User: The target is the ATP-cone domain-containing protein from the DPANN group: MVKVVKKGGKKEAFVPKKIRTSVQMAAKEAGMAPRQIGDLIEDVAEPVIKLYSKRRVVKTADLRRSLLGRLDRKAKKVSAAWRRHERKRKKK
The starting antibody Fv, numbered sequentially along each chain, is: VH: EVQLVESGPGLVQPSQSLSITCTVSGFSLTDKQIHWVRQSPGKGLEWLGVILSNGLTMYNAAFISRLSITKDNSKSQVFFKMNSLQPNDTAVYYCDRFYSYSKSEDYWGQGTLVTVSA VL: DVLMTQSPLSLPVSLGDQASISCRSSQTLLNSNGNNDLEWYLQKPGQSPKLLIYKVSNLAYGVPDRFSGSGSGTDFTLKISRVEAEDLGVYYCFQTGFAPPTFGGGTKLEIK

Predicted complex (target, then binder):
Amino acid sequence: MVKVVKKGGKKEAFVPKKIRTSVQMAAKEAGMAPRQIGDLIEDVAEPVIKLYSKRRVVKTADLRRSLLGRLDRKAKKVSAAWRRHERKRKKK
Amino acid sequence: EVQLVESGPGLVQPSQSLSITCTVSGFSLTDKQIHWVRQSPGKGLEWLGVILSNGLTMYNAAFISRLSITKDNSKSQVFFKMNSLQPNDTAVYYCDRFYSYSKSEDYWGQGTLVTVSA
Amino acid sequence: DVLMTQSPLSLPVSLGDQASISCRSSQTLLNSNGNNDLEWYLQKPGQSPKLLIYKVSNLAYGVPDRFSGSGSGTDFTLKISRVEAEDLGVYYCFQTGFAPPTFGGGTKLEIK
């Protein structure tokens, strides 16, 4: 079972659906239409999931970096939306 | 060979629910998104919604309150359910796999006519 | 919703004629990547729609090169250089860049 290590050392289960949902939400916020969101999940979320499903332990920071790196190359509006959402959470 | 086949009830009474099954072959539902489109004399072609390869759904806002799309990957089936049908919902209903960047081909089912009695 | 308006509604032709079909969107389809997400479909009598052209001007798999697409922004055109019997049916434009994706009302290509 793959474990995700958060900042502070807490471990959680690796949940592929959470990654897919996060990409979908960012794409929706960026104004993408349904077909493009589906394509983005296939081209960004699924490769990251496959890469990290091979490991016993994954740091949240590494997972985030891999997702955003791919989004920055393929859909800059989506990675910008992702970063805006992160900033809003930190302010709360 | 890629194939999609719709199976539906034909005739539906007003205010009843519509259930259509789309059976796919030649590909896996874990790899492709499936869209739903209907065609009626009054409104032509209308996009209704999509179920993504991961199971997430998006719906046309005009239908979101009464539409539900689900699937069973192991049975290669997608399920379309729409509540509270009225006569103007009479249409041919299609499931389809639109083209993707990896292949410039699309695939549609043959369509199933649903008539809502007046 | 983005409204897609096609003209003409009916286009009678003789075989061998050039045909031209117009599609106009209520807002620009040009996205941030410089693409217009505009597709053309043909629905032959008794059949489901089938993709002809994607992203304005790219021919789908198996589509003959007598078909061409052009346009940008709000105005798009499908042309057939020499109409054949297999080209008869209803042509639809379809925008996929804005939710919900929307179709034009159709243009029927038919024999005079």
How does it sit?

Expert: It grips a mostly helical patch. Target Pro34 lies against heavy-chain Trp47 and Met58, while target Arg35 meets heavy-chain Phe98 and Tyr99 and forms a salt bridge with light-chain Glu39. All structures and binding outcomes here are predictions, not measurements.

User: What does heavy-chain leucine 56 to isoleucine do?

Expert: It is predicted to be harmless, without a gain. Either isomer rests against target Gln24, and the parent stays.

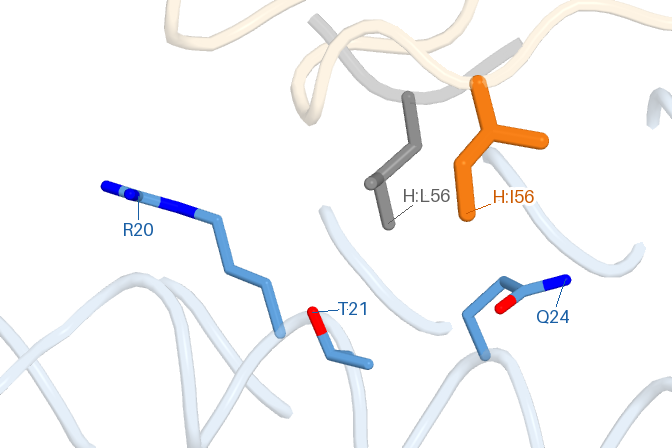
Heavy-chain leucine 56 to isoleucine near target Thr21 and Gln24, with old side chains gray, new ones orange and the target blue. Throughout, dashed lines are the polar contacts of just the one model drawn; the text counts only contacts that most of the models share.

User: And heavy-chain glutamine 33 to arginine, leucine 56 to threonine and phenylalanine 98 to alanine?

Expert: The calculation disfavors them and finds no reliable placement. Gln33 and Phe98 both adjoin target Arg35 in the parent, so added positive charge or lost packing might be responsible.

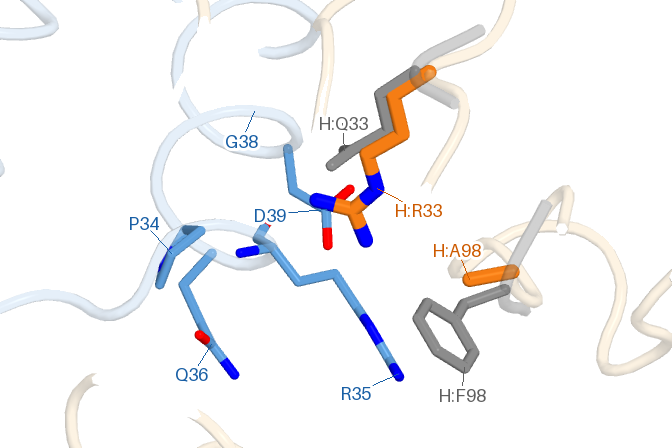
Heavy-chain glutamine 33 to arginine and phenylalanine 98 to alanine, overlaid on the parent's pose near target Arg35 and Asp39.

User: What about heavy-chain leucine 56 to isoleucine and tyrosine 101 to glutamine, with light-chain alanine 99 to valine?

Expert: The modelled interaction gets much stronger, making this the parent. The antibody shifts, and Ile56 now spans target Gln24, Met25 and Lys28. Gln101 hydrogen-bonds to target Asp43, beyond the tyrosine's faint touch on Asp39, and Val99 sits more firmly on target Ala33. Isoleucine alone was neutral, so the gain presumably needs at least one companion.

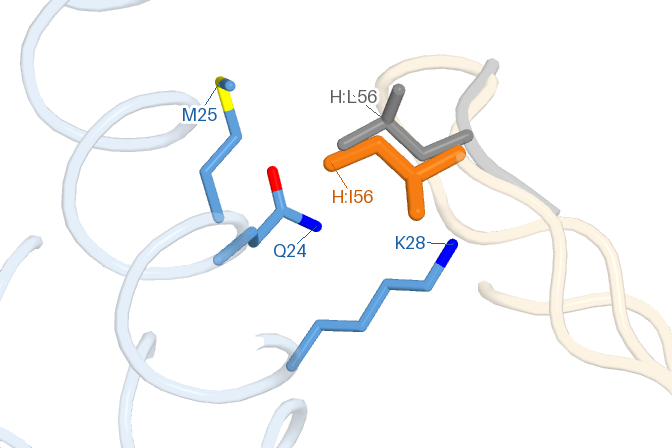
Heavy-chain leucine 56 to isoleucine near target Gln24, Met25 and Lys28, with the earlier binder overlaid on the mutant's pose.

User: Heavy-chain serine 102 to tyrosine, with light-chain threonine 96 to isoleucine and phenylalanine 98 to leucine?

Expert: This mutant is strongly disfavored by the calculation. Position 102 trades a backbone hydrogen bond with target Glu42 for a bond to Asp43. The light-chain contacts change little, but heavy-chain Gln33 and His35 loosen their hold on target Pro34, a possible cause.

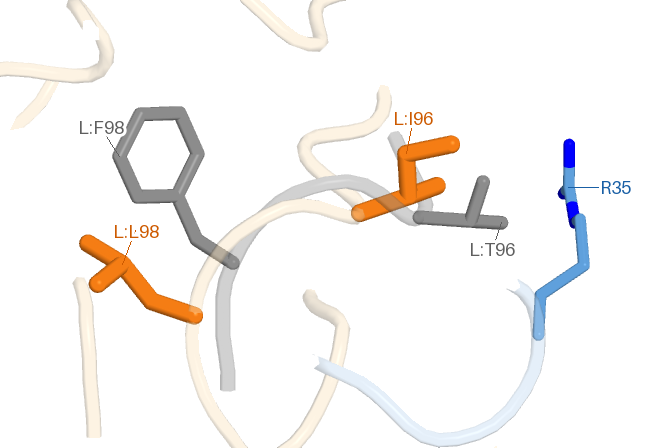
Light-chain threonine 96 to isoleucine and phenylalanine 98 to leucine, with target Arg35.

User: Light-chain glycine 97 to leucine?

Expert: It is computed to be neutral and is not kept. Leucine, like glycine, only grazes target Ala33 and Gln36.

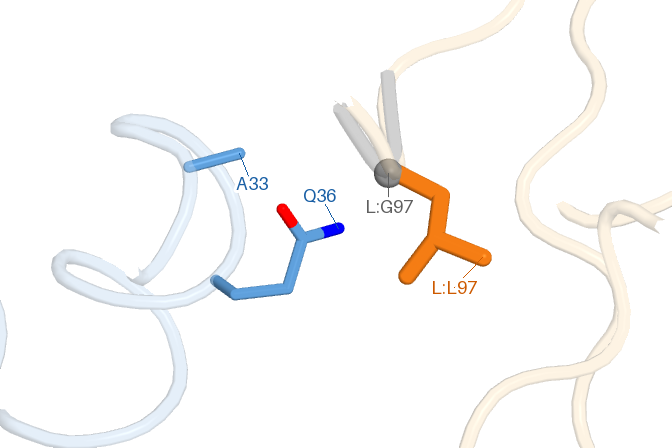
Light-chain glycine 97 to leucine beside target Ala33 and Gln36.

User: Heavy-chain leucine 52 to threonine, with light-chain phenylalanine 94 to valine and valine 99 to phenylalanine?

Expert: They are predicted to be very harmful, leaving the pose uncertain. In the parent, Leu52 touches target Ile37 and Val99 fits against target Ala33, where a ring may be too bulky.

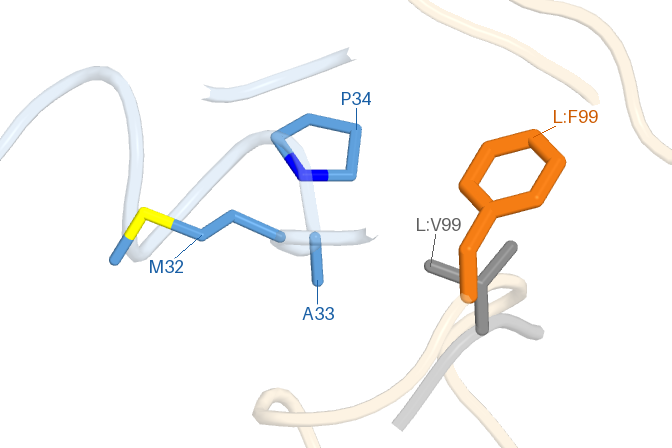
Light-chain valine 99 to phenylalanine near target Met32, Ala33 and Pro34.

User: Light-chain phenylalanine 98 to tryptophan alone?

Expert: The modelled interaction gets much weaker, with no dependable pose. Phenylalanine only skims target Ala33, so the contacts do not explain this.

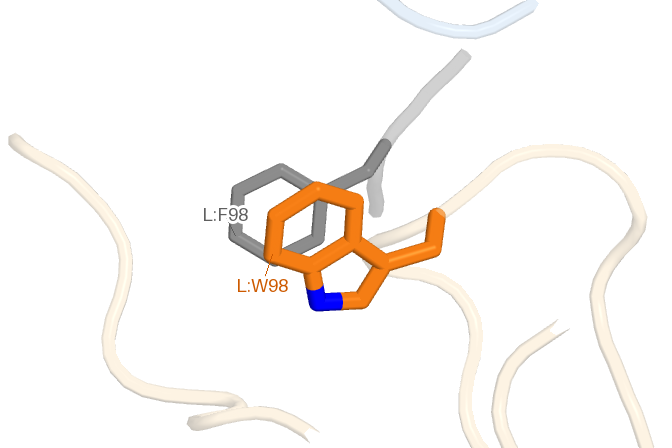
Light-chain phenylalanine 98 to tryptophan, with no target residue near enough to draw.

User: Heavy-chain serine 53 to arginine, with light-chain phenylalanine 94 to tryptophan and valine 99 to threonine?

Expert: These are computed to be unfavorable. Arg53 gives up serine's hydrogen bond to target Gln24. It pairs with target Glu46 but approaches target Arg20, which may repel it. Thr99 also loses valine's snug fit on target Ala33.

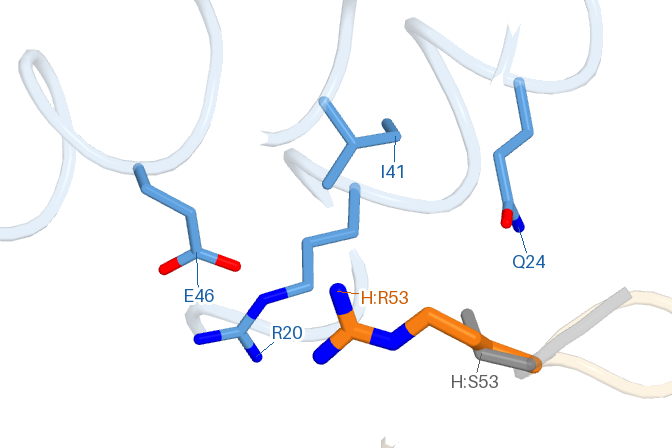
Heavy-chain serine 53 to arginine among target Arg20, Gln24 and Glu46.

User: Light-chain asparagine 33 to glutamine, phenylalanine 94 to tyrosine and glycine 97 to aspartate?

Expert: The calculation disfavors this mutant. The longer Gln33 loses asparagine's hydrogen bond to the backbone of target Lys74, and the other replacements remain marginal contacts.

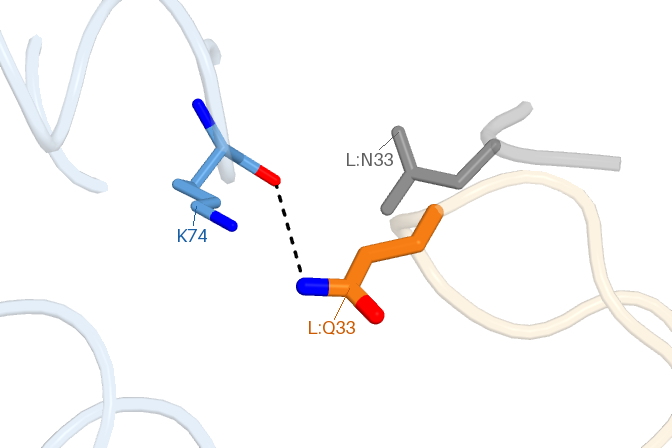
Light-chain asparagine 33 to glutamine beside target Lys74.

User: Heavy-chain serine 53 to aspartate?

Expert: It is favored by the calculation and joins the parent. Aspartate keeps the hydrogen bond to target Gln24, and heavy-chain Met58 gains contact with target Ile37. A negative charge plausibly suits the neighborhood of target Arg20, though no salt bridge appears.

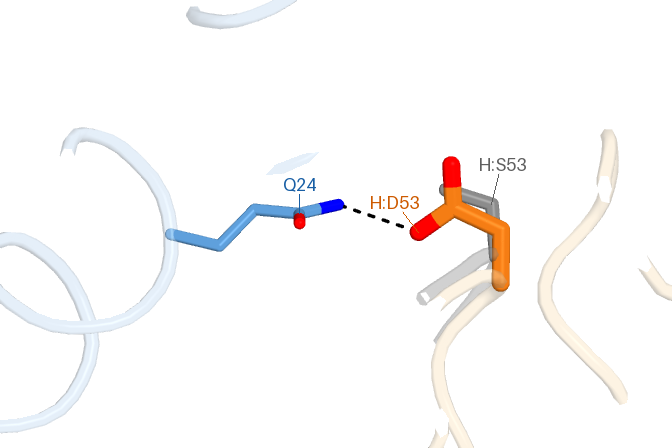
Heavy-chain serine 53 to aspartate beside target Gln24.

User: Heavy-chain tyrosine 99 to phenylalanine, with light-chain aspartate 37 to phenylalanine and glutamate 39 to tyrosine?

Expert: The combination is computed to be highly unfavorable. Glu39's salt bridge and Tyr99's contacts with target Arg35 vanish, and a new bridge from heavy-chain Asp96 apparently cannot compensate. Phe37 leans on target Gln36 without aspartate's hydrogen bond.

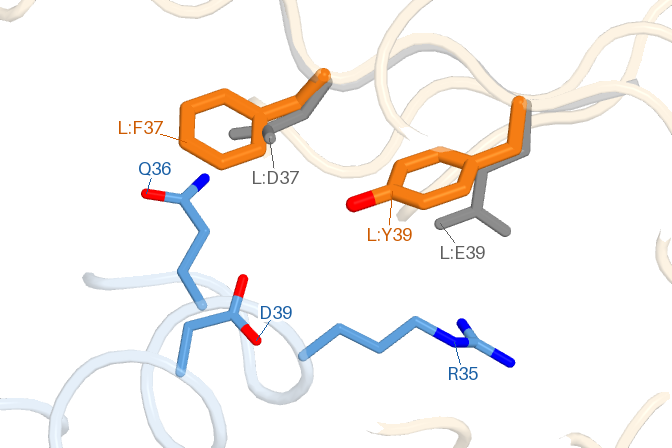
Light-chain aspartate 37 to phenylalanine and glutamate 39 to tyrosine near target Arg35, Gln36 and Asp39.

User: Heavy-chain tyrosine 99 to methionine, with light-chain threonine 96 to arginine and phenylalanine 98 to tryptophan?

Expert: The modelled interaction weakens. Met99 lets go of target Arg35. Arg96 pairs with target Asp39, but the bridges from light-chain Glu39 to Arg35 and light-chain Lys55 to Asp39 disappear. The tryptophan, already costly alone, may contribute.

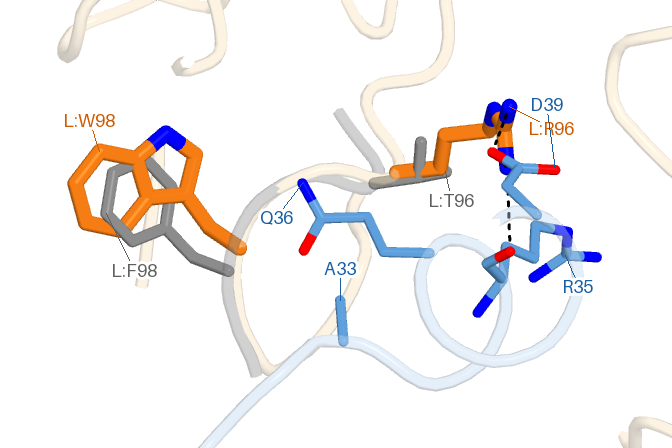
Light-chain threonine 96 to arginine and phenylalanine 98 to tryptophan near target Ala33, Arg35 and Asp39.

User: Light-chain glycine 97 to histidine?

Expert: The calculation is indifferent, so glycine stays. Histidine likewise just brushes target Ala33 and Gln36.

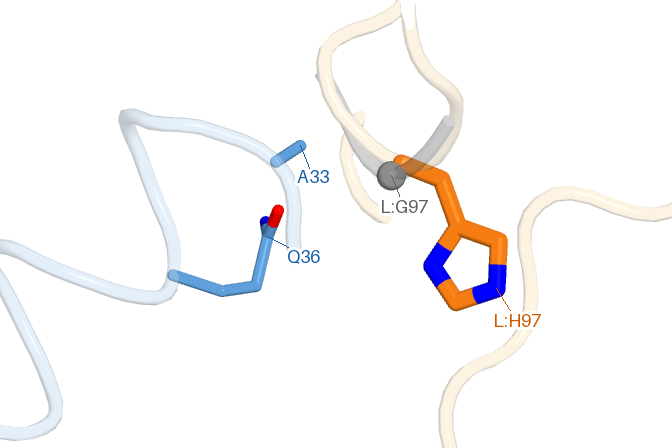
Light-chain glycine 97 to histidine beside target Ala33 and Gln36.

User: Heavy-chain asparagine 54 to glycine and glutamine 101 to lysine, with light-chain phenylalanine 98 to histidine?

Expert: Together they are predicted to be harmless, and the parent stands. Lys101 turns the hydrogen bond with target Asp43 into a salt bridge, perhaps offsetting Asn54's lost bonds to target Thr21 and Gln24. His98 remains peripheral.

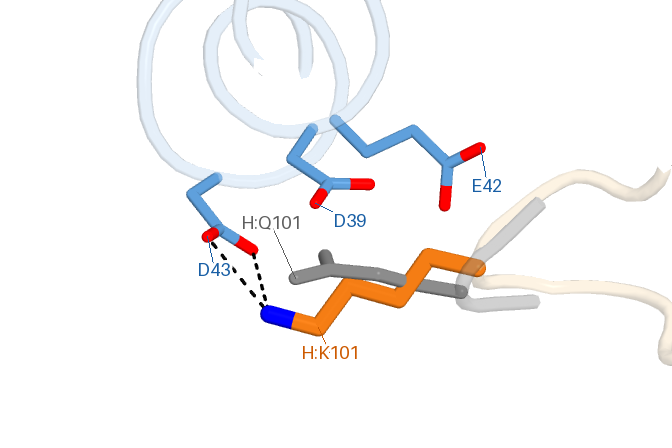
Heavy-chain glutamine 101 to lysine near target Asp39, Glu42 and Asp43.

User: Heavy-chain phenylalanine 98 to proline, with light-chain asparagine 31 to aspartate and aspartate 37 to tyrosine?

Expert: They are predicted to be helpful, and all enter the parent. Asp37 bonded to target Gln36 but sat near the like-charged target Asp39. Tyrosine instead hydrogen-bonds to Asp39 and covers Arg35 and Gln36. Pro98 presses closer to target Arg35, which gains a bond from light-chain Tyr41, while Asp31 hardly engages. Relieved repulsion may matter, but no mutation is isolated.

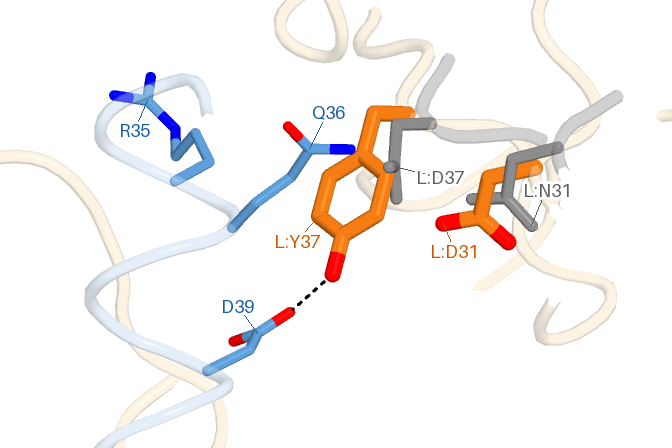
Light-chain aspartate 37 to tyrosine and asparagine 31 to aspartate near target Arg35, Gln36 and Asp39.

User: Heavy-chain leucine 52 to glutamine and serine 102 to glycine, with light-chain glycine 97 to asparagine?

Expert: This mutant is computed to be unfavorable. Gln52 and Asn97 add hydrogen bonds to target Gln24 and Gln36, respectively. However, position 102 releases target Glu42 and heavy-chain Gln33 releases target Pro34, which may outweigh them.

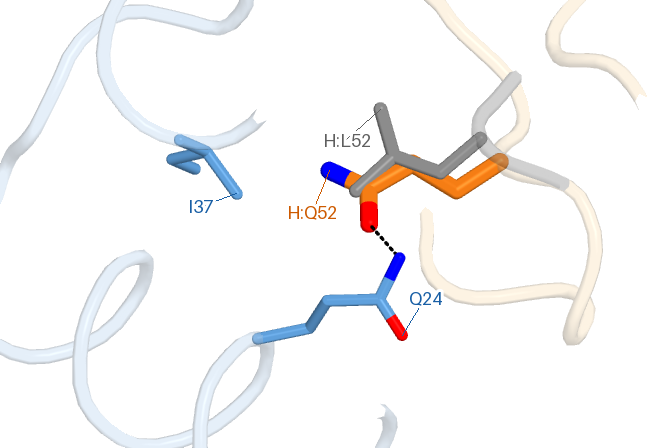
Heavy-chain leucine 52 to glutamine near target Gln24 and Ile37.

User: Heavy-chain threonine 57 to proline and tyrosine 99 to phenylalanine, with light-chain tyrosine 37 to serine?

Expert: The modelled interaction gets weaker. Proline, which lacks an amide hydrogen, loses threonine's backbone bond to target Lys28. Phe99 bonds to target Arg35 through backbone, but little Ser37 gives up tyrosine's coverage of target Arg35 and Asp39.

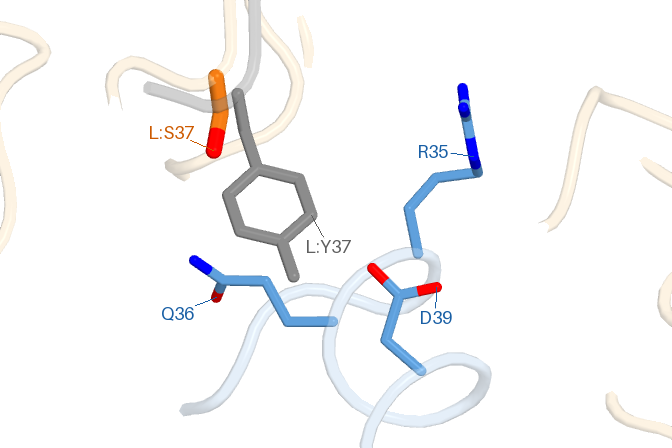
Light-chain tyrosine 37 to serine near target Arg35, Gln36 and Asp39.

User: Which design comes out best, and what does this target want?

Expert: The calculation strongly favors the current parent over the start, with a confident interface. It carries heavy-chain Asp53, Ile56, Pro98 and Gln101, and light-chain Asp31, Tyr37 and Val99: VH: EVQLVESGPGLVQPSQSLSITCTVSGFSLTDKQIHWVRQSPGKGLEWLGVILDNGITMYNAAFISRLSITKDNSKSQVFFKMNSLQPNDTAVYYCDRPYSQSKSEDYWGQGTLVTVSA VL: DVLMTQSPLSLPVSLGDQASISCRSSQTLLDSNGNNYLEWYLQKPGQSPKLLIYKVSNLAYGVPDRFSGSGSGTDFTLKISRVEAEDLGVYYCFQTGFVPPTFGGGTKLEIK

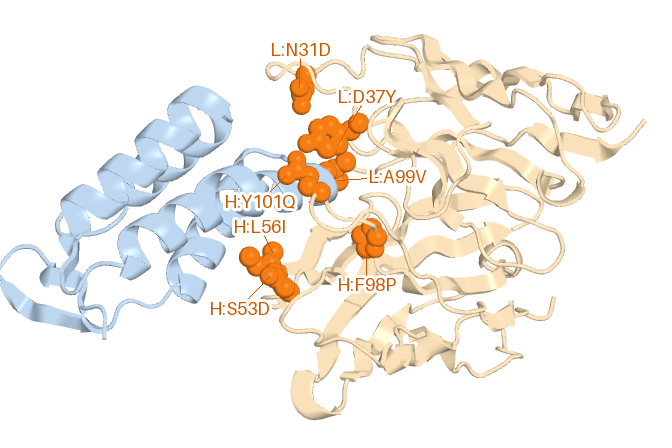
The final complex, with the target pale blue, the binder pale orange and mutated side chains as orange spheres.

The predictions favor surrounding target Arg35 with an acid at light-chain 39 and packing from light-chain Tyr37 and heavy-chain Pro98 and Tyr99. Target Pro34 is cradled by heavy-chain Gln33, His35, Val50 and Met58. Compact hydrophobic residues suit heavy-chain 56, against target Met25, and light-chain 99, against target Ala33.

Around this core, they favor aspartate at heavy-chain 53 for target Gln24, a hydrogen-bond donor at heavy-chain 101 for target Asp43, and light-chain Tyr37 and Lys55 for target Asp39. The backbone bonds involving heavy-chain Thr57 and Ser102 and light-chain Asn33 seem worth preserving, while light-chain 97 tolerates leucine or histidine without gain.

They argue against tryptophan at light-chain 98 and, less certainly because mutations came together, against like charges near target Arg20 or Asp39 and new bonds that cost the grip on target Pro34 and Arg35.